Designing an antibody against Enhancer of rudimentary homolog 1

This site on Enhancer of rudimentary homolog 1, from Schizosaccharomyces, poses a problem of mixed chemistry. Aromatic and aliphatic side chains lie among acids, arginines and histidines, so a binder must cover greasy surface without stranding polar groups.

Target sequence: MSPPPAESHIILLIQQGSDPKTRIWSDHCSLRSAIEYIVGVYQTNQAVSEKESIDVSRFFNFFDEIYDCVPLVYDRHFRAYIPHEKQWLLHHAQEYLTAARQIP

Starting antibody Fv: VH: QVQLVQSGAEVKKPGSSVKVSCKASGGNFSVLAISWVRQAPGQGLEWMGGIIPNLGTTNYAQKFQGRVTITADESTSTAYMELSSLRSEDTAVYYCARLELIVRLRSGISFWYIDIWGQGTTVTVSS VL: QSALTQPASVSASPGQSITISCTGTSSDVGDYYDVSWYQQHPGKAPKLLIFDVSKRPSGVSHRFSGSKSGNTASLTISGLQAEDEADYYCSSDADDELQVFGTGTKVTVL

Co-folded model of the target and the binder:
């Protein structure tokens, strides 16, 4: 039988400051993995432990201040990595952080 | 806020080509993907193809492969659909539409849907 | 890829509820896949009603709801009003093509 479609692979380009030497990229097998990565970047840079709840507004402000953050999302229909705006990624991250607060 | 404005109606002869434009205007936005959908008189909606304007990459419905060409000009925020070798059954209203992407957070699987439609362009093919 | 199957027409009186079915296969409407719904009044462009199976965009009445079970998606219109008289199309993601549309359902308000 047909397996489910593969998750969208993401290449994430981040440059925290204006110095080009700070530009890095990472790859992620899923949107969730990419979000967890940027959450980790925030926690490290703000000295917030993994067990502390994250203030969504502060999270957004941190990423608003970085120089560049470009998610490249693989699309199976167009067979290409499509660059998205930073706000697209941050809106999905908000969904993730909001869901993590809601424990059944 | 955001509108997709299409070129005006066309009357064409069989065997010719038609090129319909679709300009994104209004608001502060970027257009990630554009789709083209047609509707013959009294008939349903039929997907023709789509494009990612900033990459120029396309995907065409198998039915139209070889006859349809979709292009975009990012500098003018305009997409184009050209249909060649026209026949009377190509008489239809042609819509452009903005595609939005949804990624389900739990599964990580992505899908496209249409959030904004152009007003449509009537193309009449008659001898 | 075949069009998704919808009833050709559905009619009901004002205030009643109707449900429009949209049937496909496991590879277009099935568990992993998305479904969206569009409303089209005569002579007008379609308008998005429902995306991601059951989500309403801003400005769409709560009278419209969507659901999915097995290979069938459903659009329900509660509290039917005269302005709901229109054609309704489902659409699904197809692996080979971005979208496949349903055959369309004409809703008549009696």

HC and LC mark the antibody's heavy and light chains, each numbered sequentially; other residues are the target's. All structures and binding changes here come from computation, and none has been checked by measurement. Each variant is built on and compared with the baseline, the best design so far.

What happens with HC Asn54→Leu in CDR-H2 and HC Ile109→Leu in CDR-H3?

Prediction: The modelled interaction gets stronger, and both substitutions enter the baseline. HC Asn54 only grazes Pro83, whereas leucine packs against it. HC Leu109 keeps isoleucine's contact with Pro5 and adds Glu7. The extra nonpolar contact plausibly outweighs a lost hydrogen bond from the HC Arg106 backbone to Arg32.

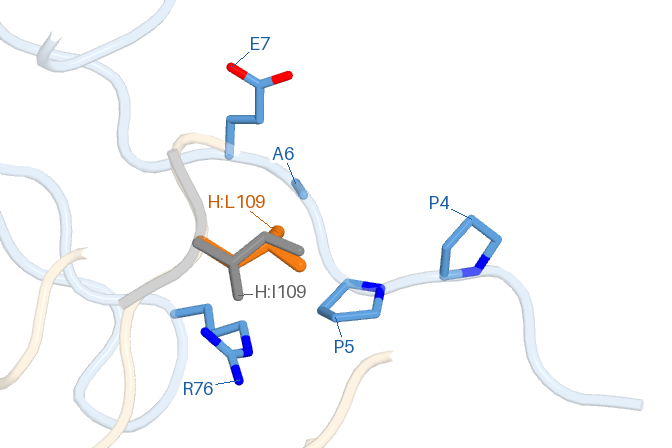
HC Ile109→Leu near Pro5 and Glu7, with the old side chain gray, the new one orange and target residues blue. Dashes in these pictures mark polar contacts in a single prediction; the text counts only contacts that most of the models share.

How does the design fare with HC Leu54→Tyr, HC Leu105→Lys in CDR-H3 and LC Leu98→His in CDR-L3?

Prediction: Computed binding goes down sharply. In the baseline, HC Leu54 rests on Pro83, HC Leu105 on Leu31, Glu95 and Tyr96, and LC Leu98 on His77 and Phe78. The variant cannot be placed reliably, so its contacts are unknown, but more polar side chains may suit these patches poorly.

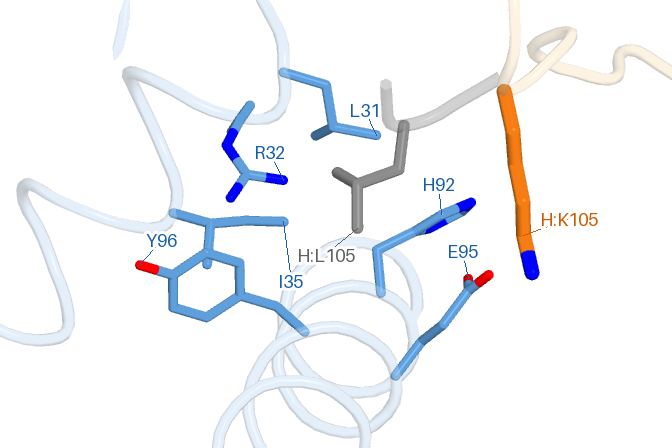
HC Leu105→Lys near Leu31, Glu95 and Tyr96, with the variant laid onto the baseline pose.

What about HC Ile51→Leu and HC Asn59→Tyr, both in CDR-H2?

Prediction: This variant scores below the baseline. HC Ile51 hardly reaches Phe78, while HC Asn59 packs against it and hydrogen-bonds to the His77 backbone. No dependable pose emerges, though tyrosine would be unlikely to reproduce the short amide's bond.

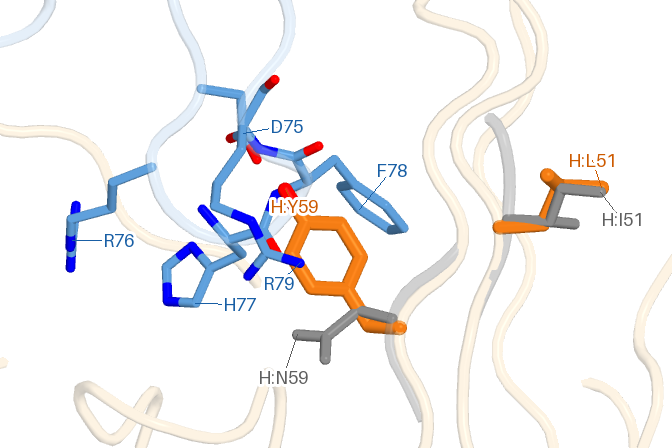
HC Asn59→Tyr and HC Ile51→Leu near His77 and Phe78, with the variant laid onto the baseline pose.

And if HC Asn59→Tyr is paired with LC Ser26→Met in CDR-L1?

Prediction: The modelled interaction gets weaker. The antibody sits differently, and neither new side chain holds a consistent target contact. LC Ser26 only brushes Met1 in the baseline, so the likelier cost, shared with the previous variant, is losing HC Asn59's hold on His77 and Phe78.

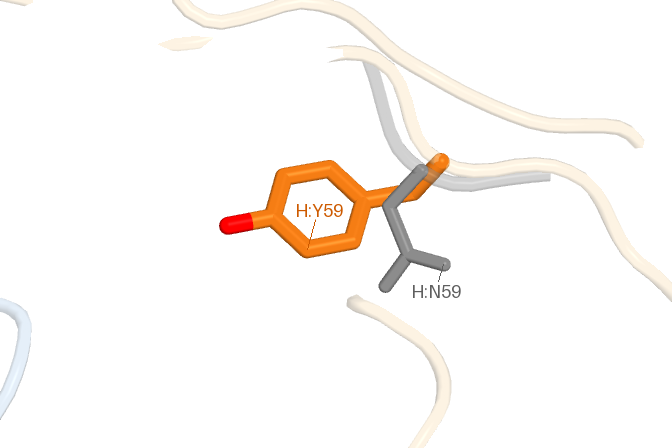
HC Asn59→Tyr, with the old binder laid onto the new pose and no target residue close enough to draw.

What follows from HC Ser110→Gln in CDR-H3 with LC Leu98→Asn?

Prediction: Computed binding goes down. HC Ser110 hydrogen-bonds to Ser8 and, through its backbone, to Arg76; the longer glutamine bonds to Asp75 and the Tyr74 backbone instead. LC Asn98 loses leucine's packing on Phe78 and scarcely meets His77. The exchanged hydrogen bonds apparently do not make up for the lost packing.

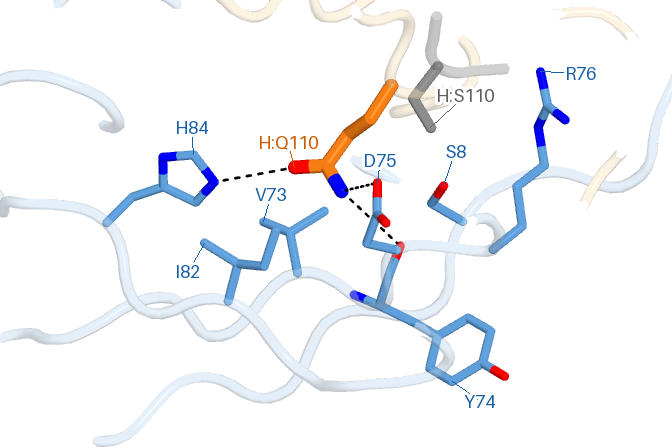
HC Ser110→Gln near Ser8, Tyr74, Asp75 and Arg76.

Where do HC Val103→Tyr in CDR-H3 and LC Tyr33→Met in CDR-L1 lead?

Prediction: The pair scores above the baseline and is carried forward. HC Tyr103 keeps valine's contacts with Leu31 and Trp88 and extends to Val73, while LC Met33 packs against Pro5 as tyrosine does. The larger ring probably fills this hydrophobic patch better, although neither substitution is tested alone.

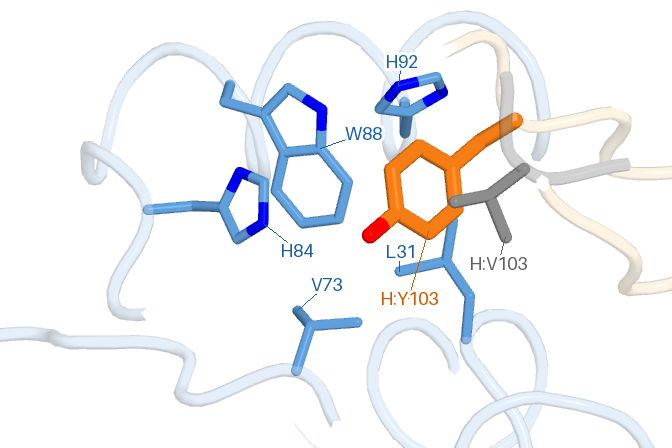
HC Val103→Tyr near Leu31, Val73 and Trp88.

What comes of HC Tyr103→Thr, HC Gly108→His and HC Phe111→Val, all in CDR-H3?

Prediction: The modelled interaction gets much weaker. HC Thr103 keeps Trp88 and gains a backbone hydrogen bond to His92, but gives up Leu31 and Val73. HC His108, like glycine, only skims Glu7 and Ser8, and neither residue at HC 111 engages the target steadily. Packing on Ile82, Pro83 and Glu95 also disappears, suggesting a disturbance beyond the substituted positions.

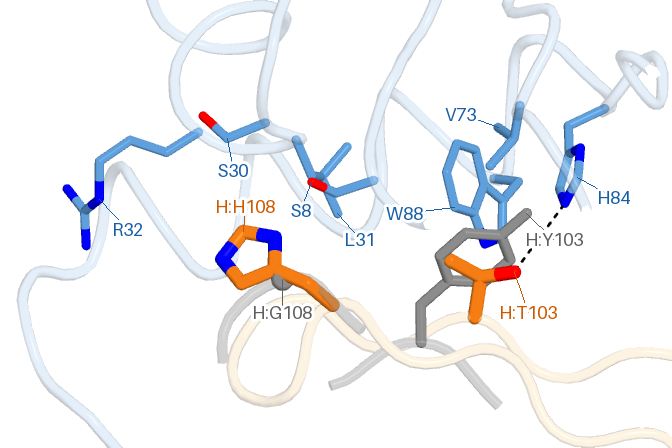
HC Tyr103→Thr and HC Gly108→His near Ser8, Leu31, Val73 and Trp88.

What is the effect of HC Ser107→Asn in CDR-H3 with LC Asp93→Glu in CDR-L3?

Prediction: Computed binding is about level, and the baseline stays. Either residue at HC 107 just brushes Glu7. LC Glu93 preserves aspartate's salt bridge to Arg76 and its hydrogen bond and packing with His77, so either acid seems to serve.

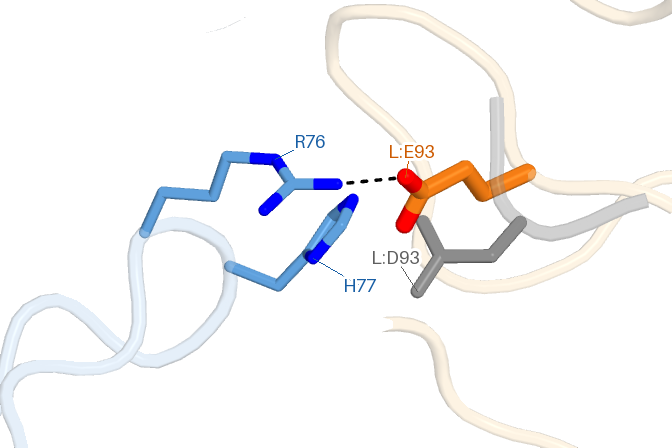
LC Asp93→Glu beside Arg76 and His77.

How does CDR-H3 respond to HC Arg106→Gly and HC Gly108→Leu?

Prediction: The variant scores below the baseline. HC Leu108 gains packing on Glu7 and a backbone hydrogen bond with Ser8. However, HC Gly106 lacks the backbone bond to Arg32 that arginine makes in this baseline, HC Leu105 leaves Glu95, and LC Met33 leaves Pro5. Moving a glycine may change the loop's preferred shape.

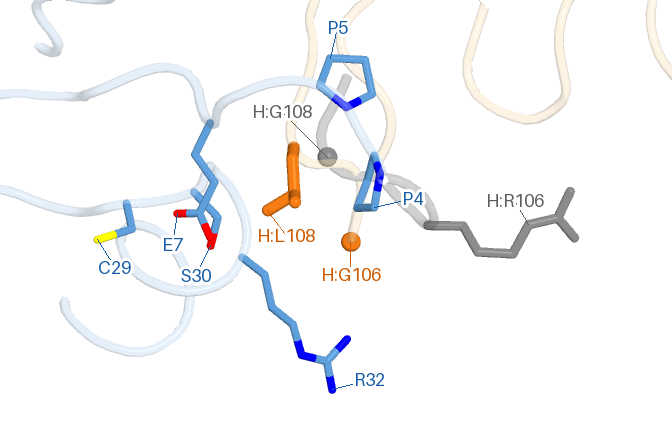
HC Gly108→Leu and HC Arg106→Gly near Glu7 and Arg32.

What if HC Ile52→Leu in CDR-H2 joins HC Leu105→Asp and LC Leu98→His?

Prediction: Computed binding goes down. HC Leu52 still covers Phe78 and Ile82. HC Asp105, though, abandons leucine's contacts with Leu31, Arg32, Glu95 and Tyr96 and puts a negative charge near Glu95. LC His98 loses Phe78 and only grazes His77. Lost packing is a likely cause, perhaps compounded by repulsion.

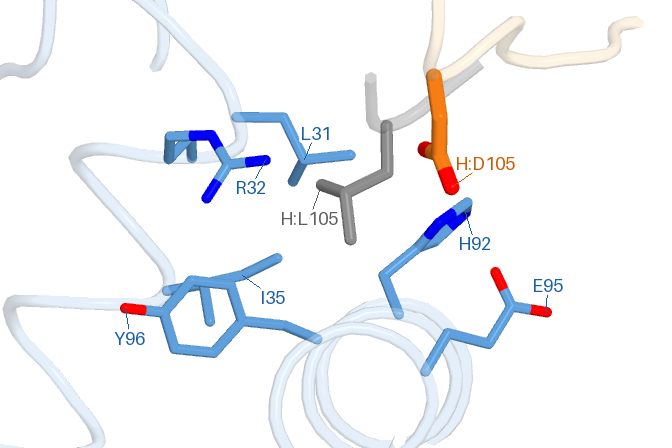
HC Leu105→Asp near Leu31, Arg32, Glu95 and Tyr96.

How do HC Tyr103→Pro and LC Ser26→Asp compare with the baseline?

Prediction: The modelled interaction gets weaker. Proline loses the ring's contacts with Leu31 and Val73 and hardly reaches Trp88, while LC Asp26 loses serine's faint touch on Met1 and Ser2. CDR-H2 packing on Ile82 and Pro83 goes too. New hydrogen bonds from HC Gly108 to Ser8 apparently cannot compensate.

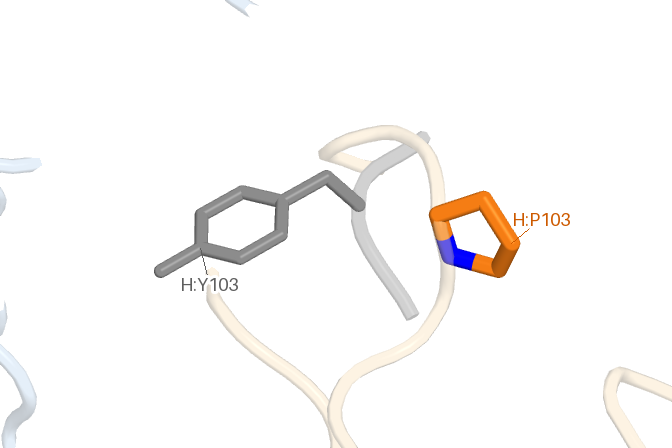
HC Tyr103→Pro, with the old binder laid onto the new pose and no target residue close enough to draw.

What results from HC Leu101→Glu and HC Ser107→Trp in CDR-H3, with LC Ala94→Thr in CDR-L3?

Prediction: Computed binding goes up, and all three join the baseline. HC Leu101 only grazes Asp75 and His84; glutamate packs against His84 and hydrogen-bonds to it, despite the like charge of nearby Asp75. HC Trp107 still merely brushes Glu7, and LC Thr94 keeps alanine's backbone bond to His77 but drops the one to Arg76. Elsewhere, HC Tyr103 gains His92 and HC Gly108 bonds to Ser8, while HC Leu54 leaves Pro83 and LC Met33 leaves Pro5. The His84 bond may help, but the credit cannot be divided.

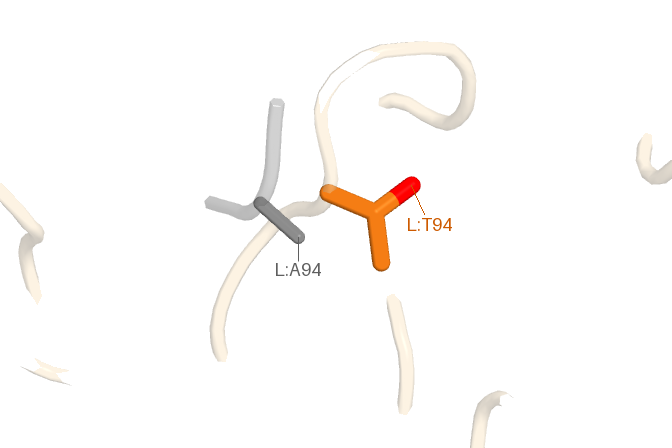
LC Ala94→Thr, with no target residue close enough to draw.

What about HC Thr58→Ala in CDR-H2 with LC Asp96→Thr in CDR-L3?

Prediction: The score is essentially unchanged, so neither is kept. Alanine loses HC Thr58's light touch on His77 and Phe78, and either residue at LC 96 only skims His77. Both positions appear peripheral.

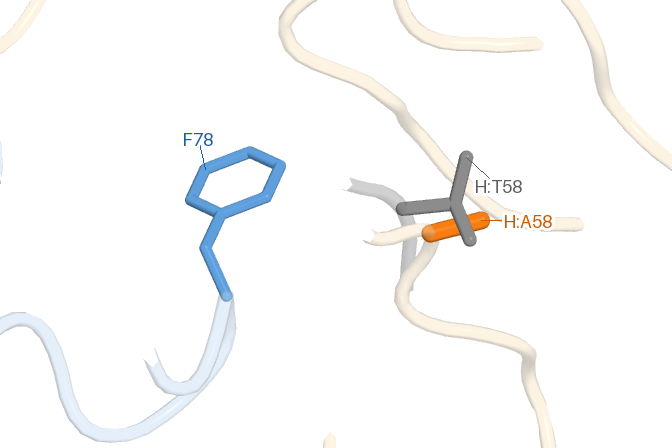
HC Thr58→Ala near Phe78.

What do HC Leu105→Tyr and LC Leu98→Asp do?

Prediction: This pair scores below the baseline. HC Tyr105 keeps Leu31 and both packs against and hydrogen-bonds to His92, but loses Arg32, Glu95 and Tyr96. HC Tyr103 loses Trp88 and His92, perhaps crowded by the new ring. LC Asp98 replaces leucine's packing on His77 and Phe78 with no lasting contact.

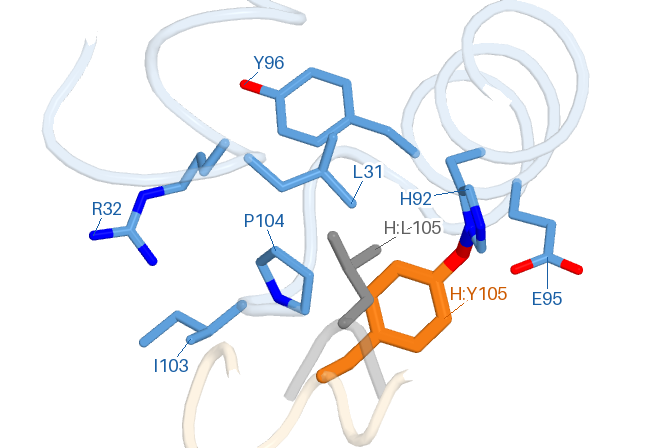
HC Leu105→Tyr near Leu31, His92, Glu95 and Tyr96.

What happens with HC Ile52→Val, HC Tyr103→Gln and HC Trp107→Phe?

Prediction: The modelled interaction gets weaker. HC Val52 retains Phe78 and Ile82, and HC Phe107 stays marginal at Glu7. HC Gln103 still packs on Leu31 and Trp88, trades packing on His92 for a backbone bond, and hydrogen-bonds to Ser8, while HC Gly108 loses a bond to Ser8. The contacts do not clearly explain the drop; an amide may cover this patch less well than a ring.

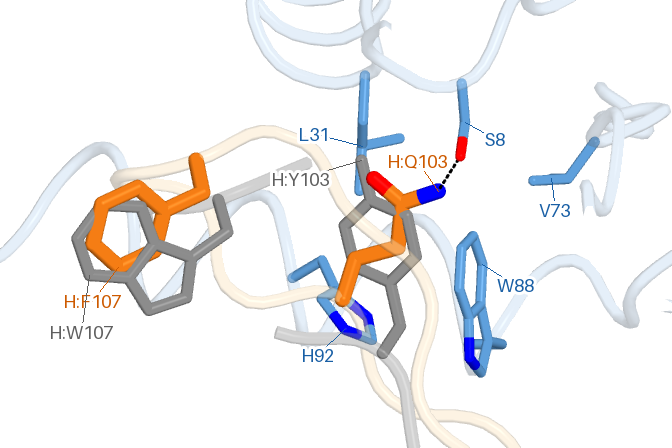
HC Tyr103→Gln and HC Trp107→Phe near Ser8, Leu31, Trp88 and His92.

Which design comes out best overall?

It carries HC Asn54→Leu, HC Leu101→Glu, HC Val103→Tyr, HC Ser107→Trp, HC Ile109→Leu, LC Tyr33→Met and LC Ala94→Thr. Its predicted binding is far stronger than the starting design's, with moderate confidence in the modelled interface.

Final sequence: VH: QVQLVQSGAEVKKPGSSVKVSCKASGGNFSVLAISWVRQAPGQGLEWMGGIIPLLGTTNYAQKFQGRVTITADESTSTAYMELSSLRSEDTAVYYCARLEEIYRLRWGLSFWYIDIWGQGTTVTVSS VL: QSALTQPASVSASPGQSITISCTGTSSDVGDYMDVSWYQQHPGKAPKLLIFDVSKRPSGVSHRFSGSKSGNTASLTISGLQAEDEADYYCSSDTDDELQVFGTGTKVTVL

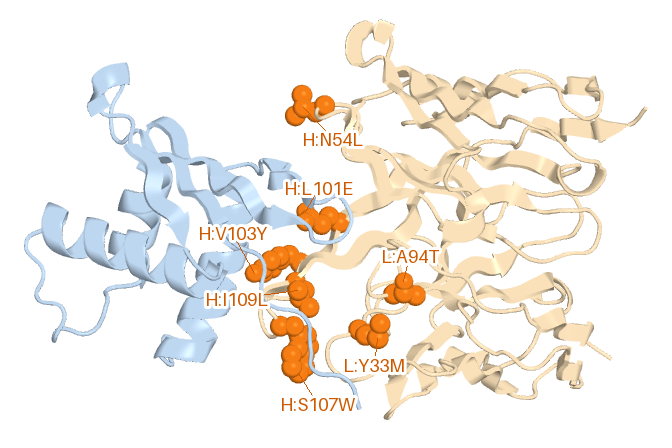
The final complex, with the target pale blue, the binder pale orange and side chains that differ from the start as orange spheres.

What does this target want from a binder?

The predictions favor hydrophobic cover on two patches. On the helical one, HC Tyr103 lies against Leu31, Trp88 and His92, and HC Leu105 against Leu31, Glu95 and Tyr96. On the other, LC Leu98 covers His77 and Phe78, while HC Ile52, HC Leu55 and HC Trp112 cover Ile82 and Phe78 between them. HC Leu109 and LC Tyr32 add packing on Pro5.

Favored polar groups have specific partners: an acid at LC 93 for Arg76, HC Asn59 for the His77 backbone, HC Glu101 for His84, HC Trp112 for Asp75, and the HC Gly108 backbone for Ser8.

The predictions argue against small or nonaromatic polar replacements for HC Tyr103, charge or an aromatic ring at HC 105, polar residues at LC 98, tyrosine at HC 59 and bulk at HC 108. These lessons remain inferences, since every variant combines substitutions and HC 105 never changes without LC 98.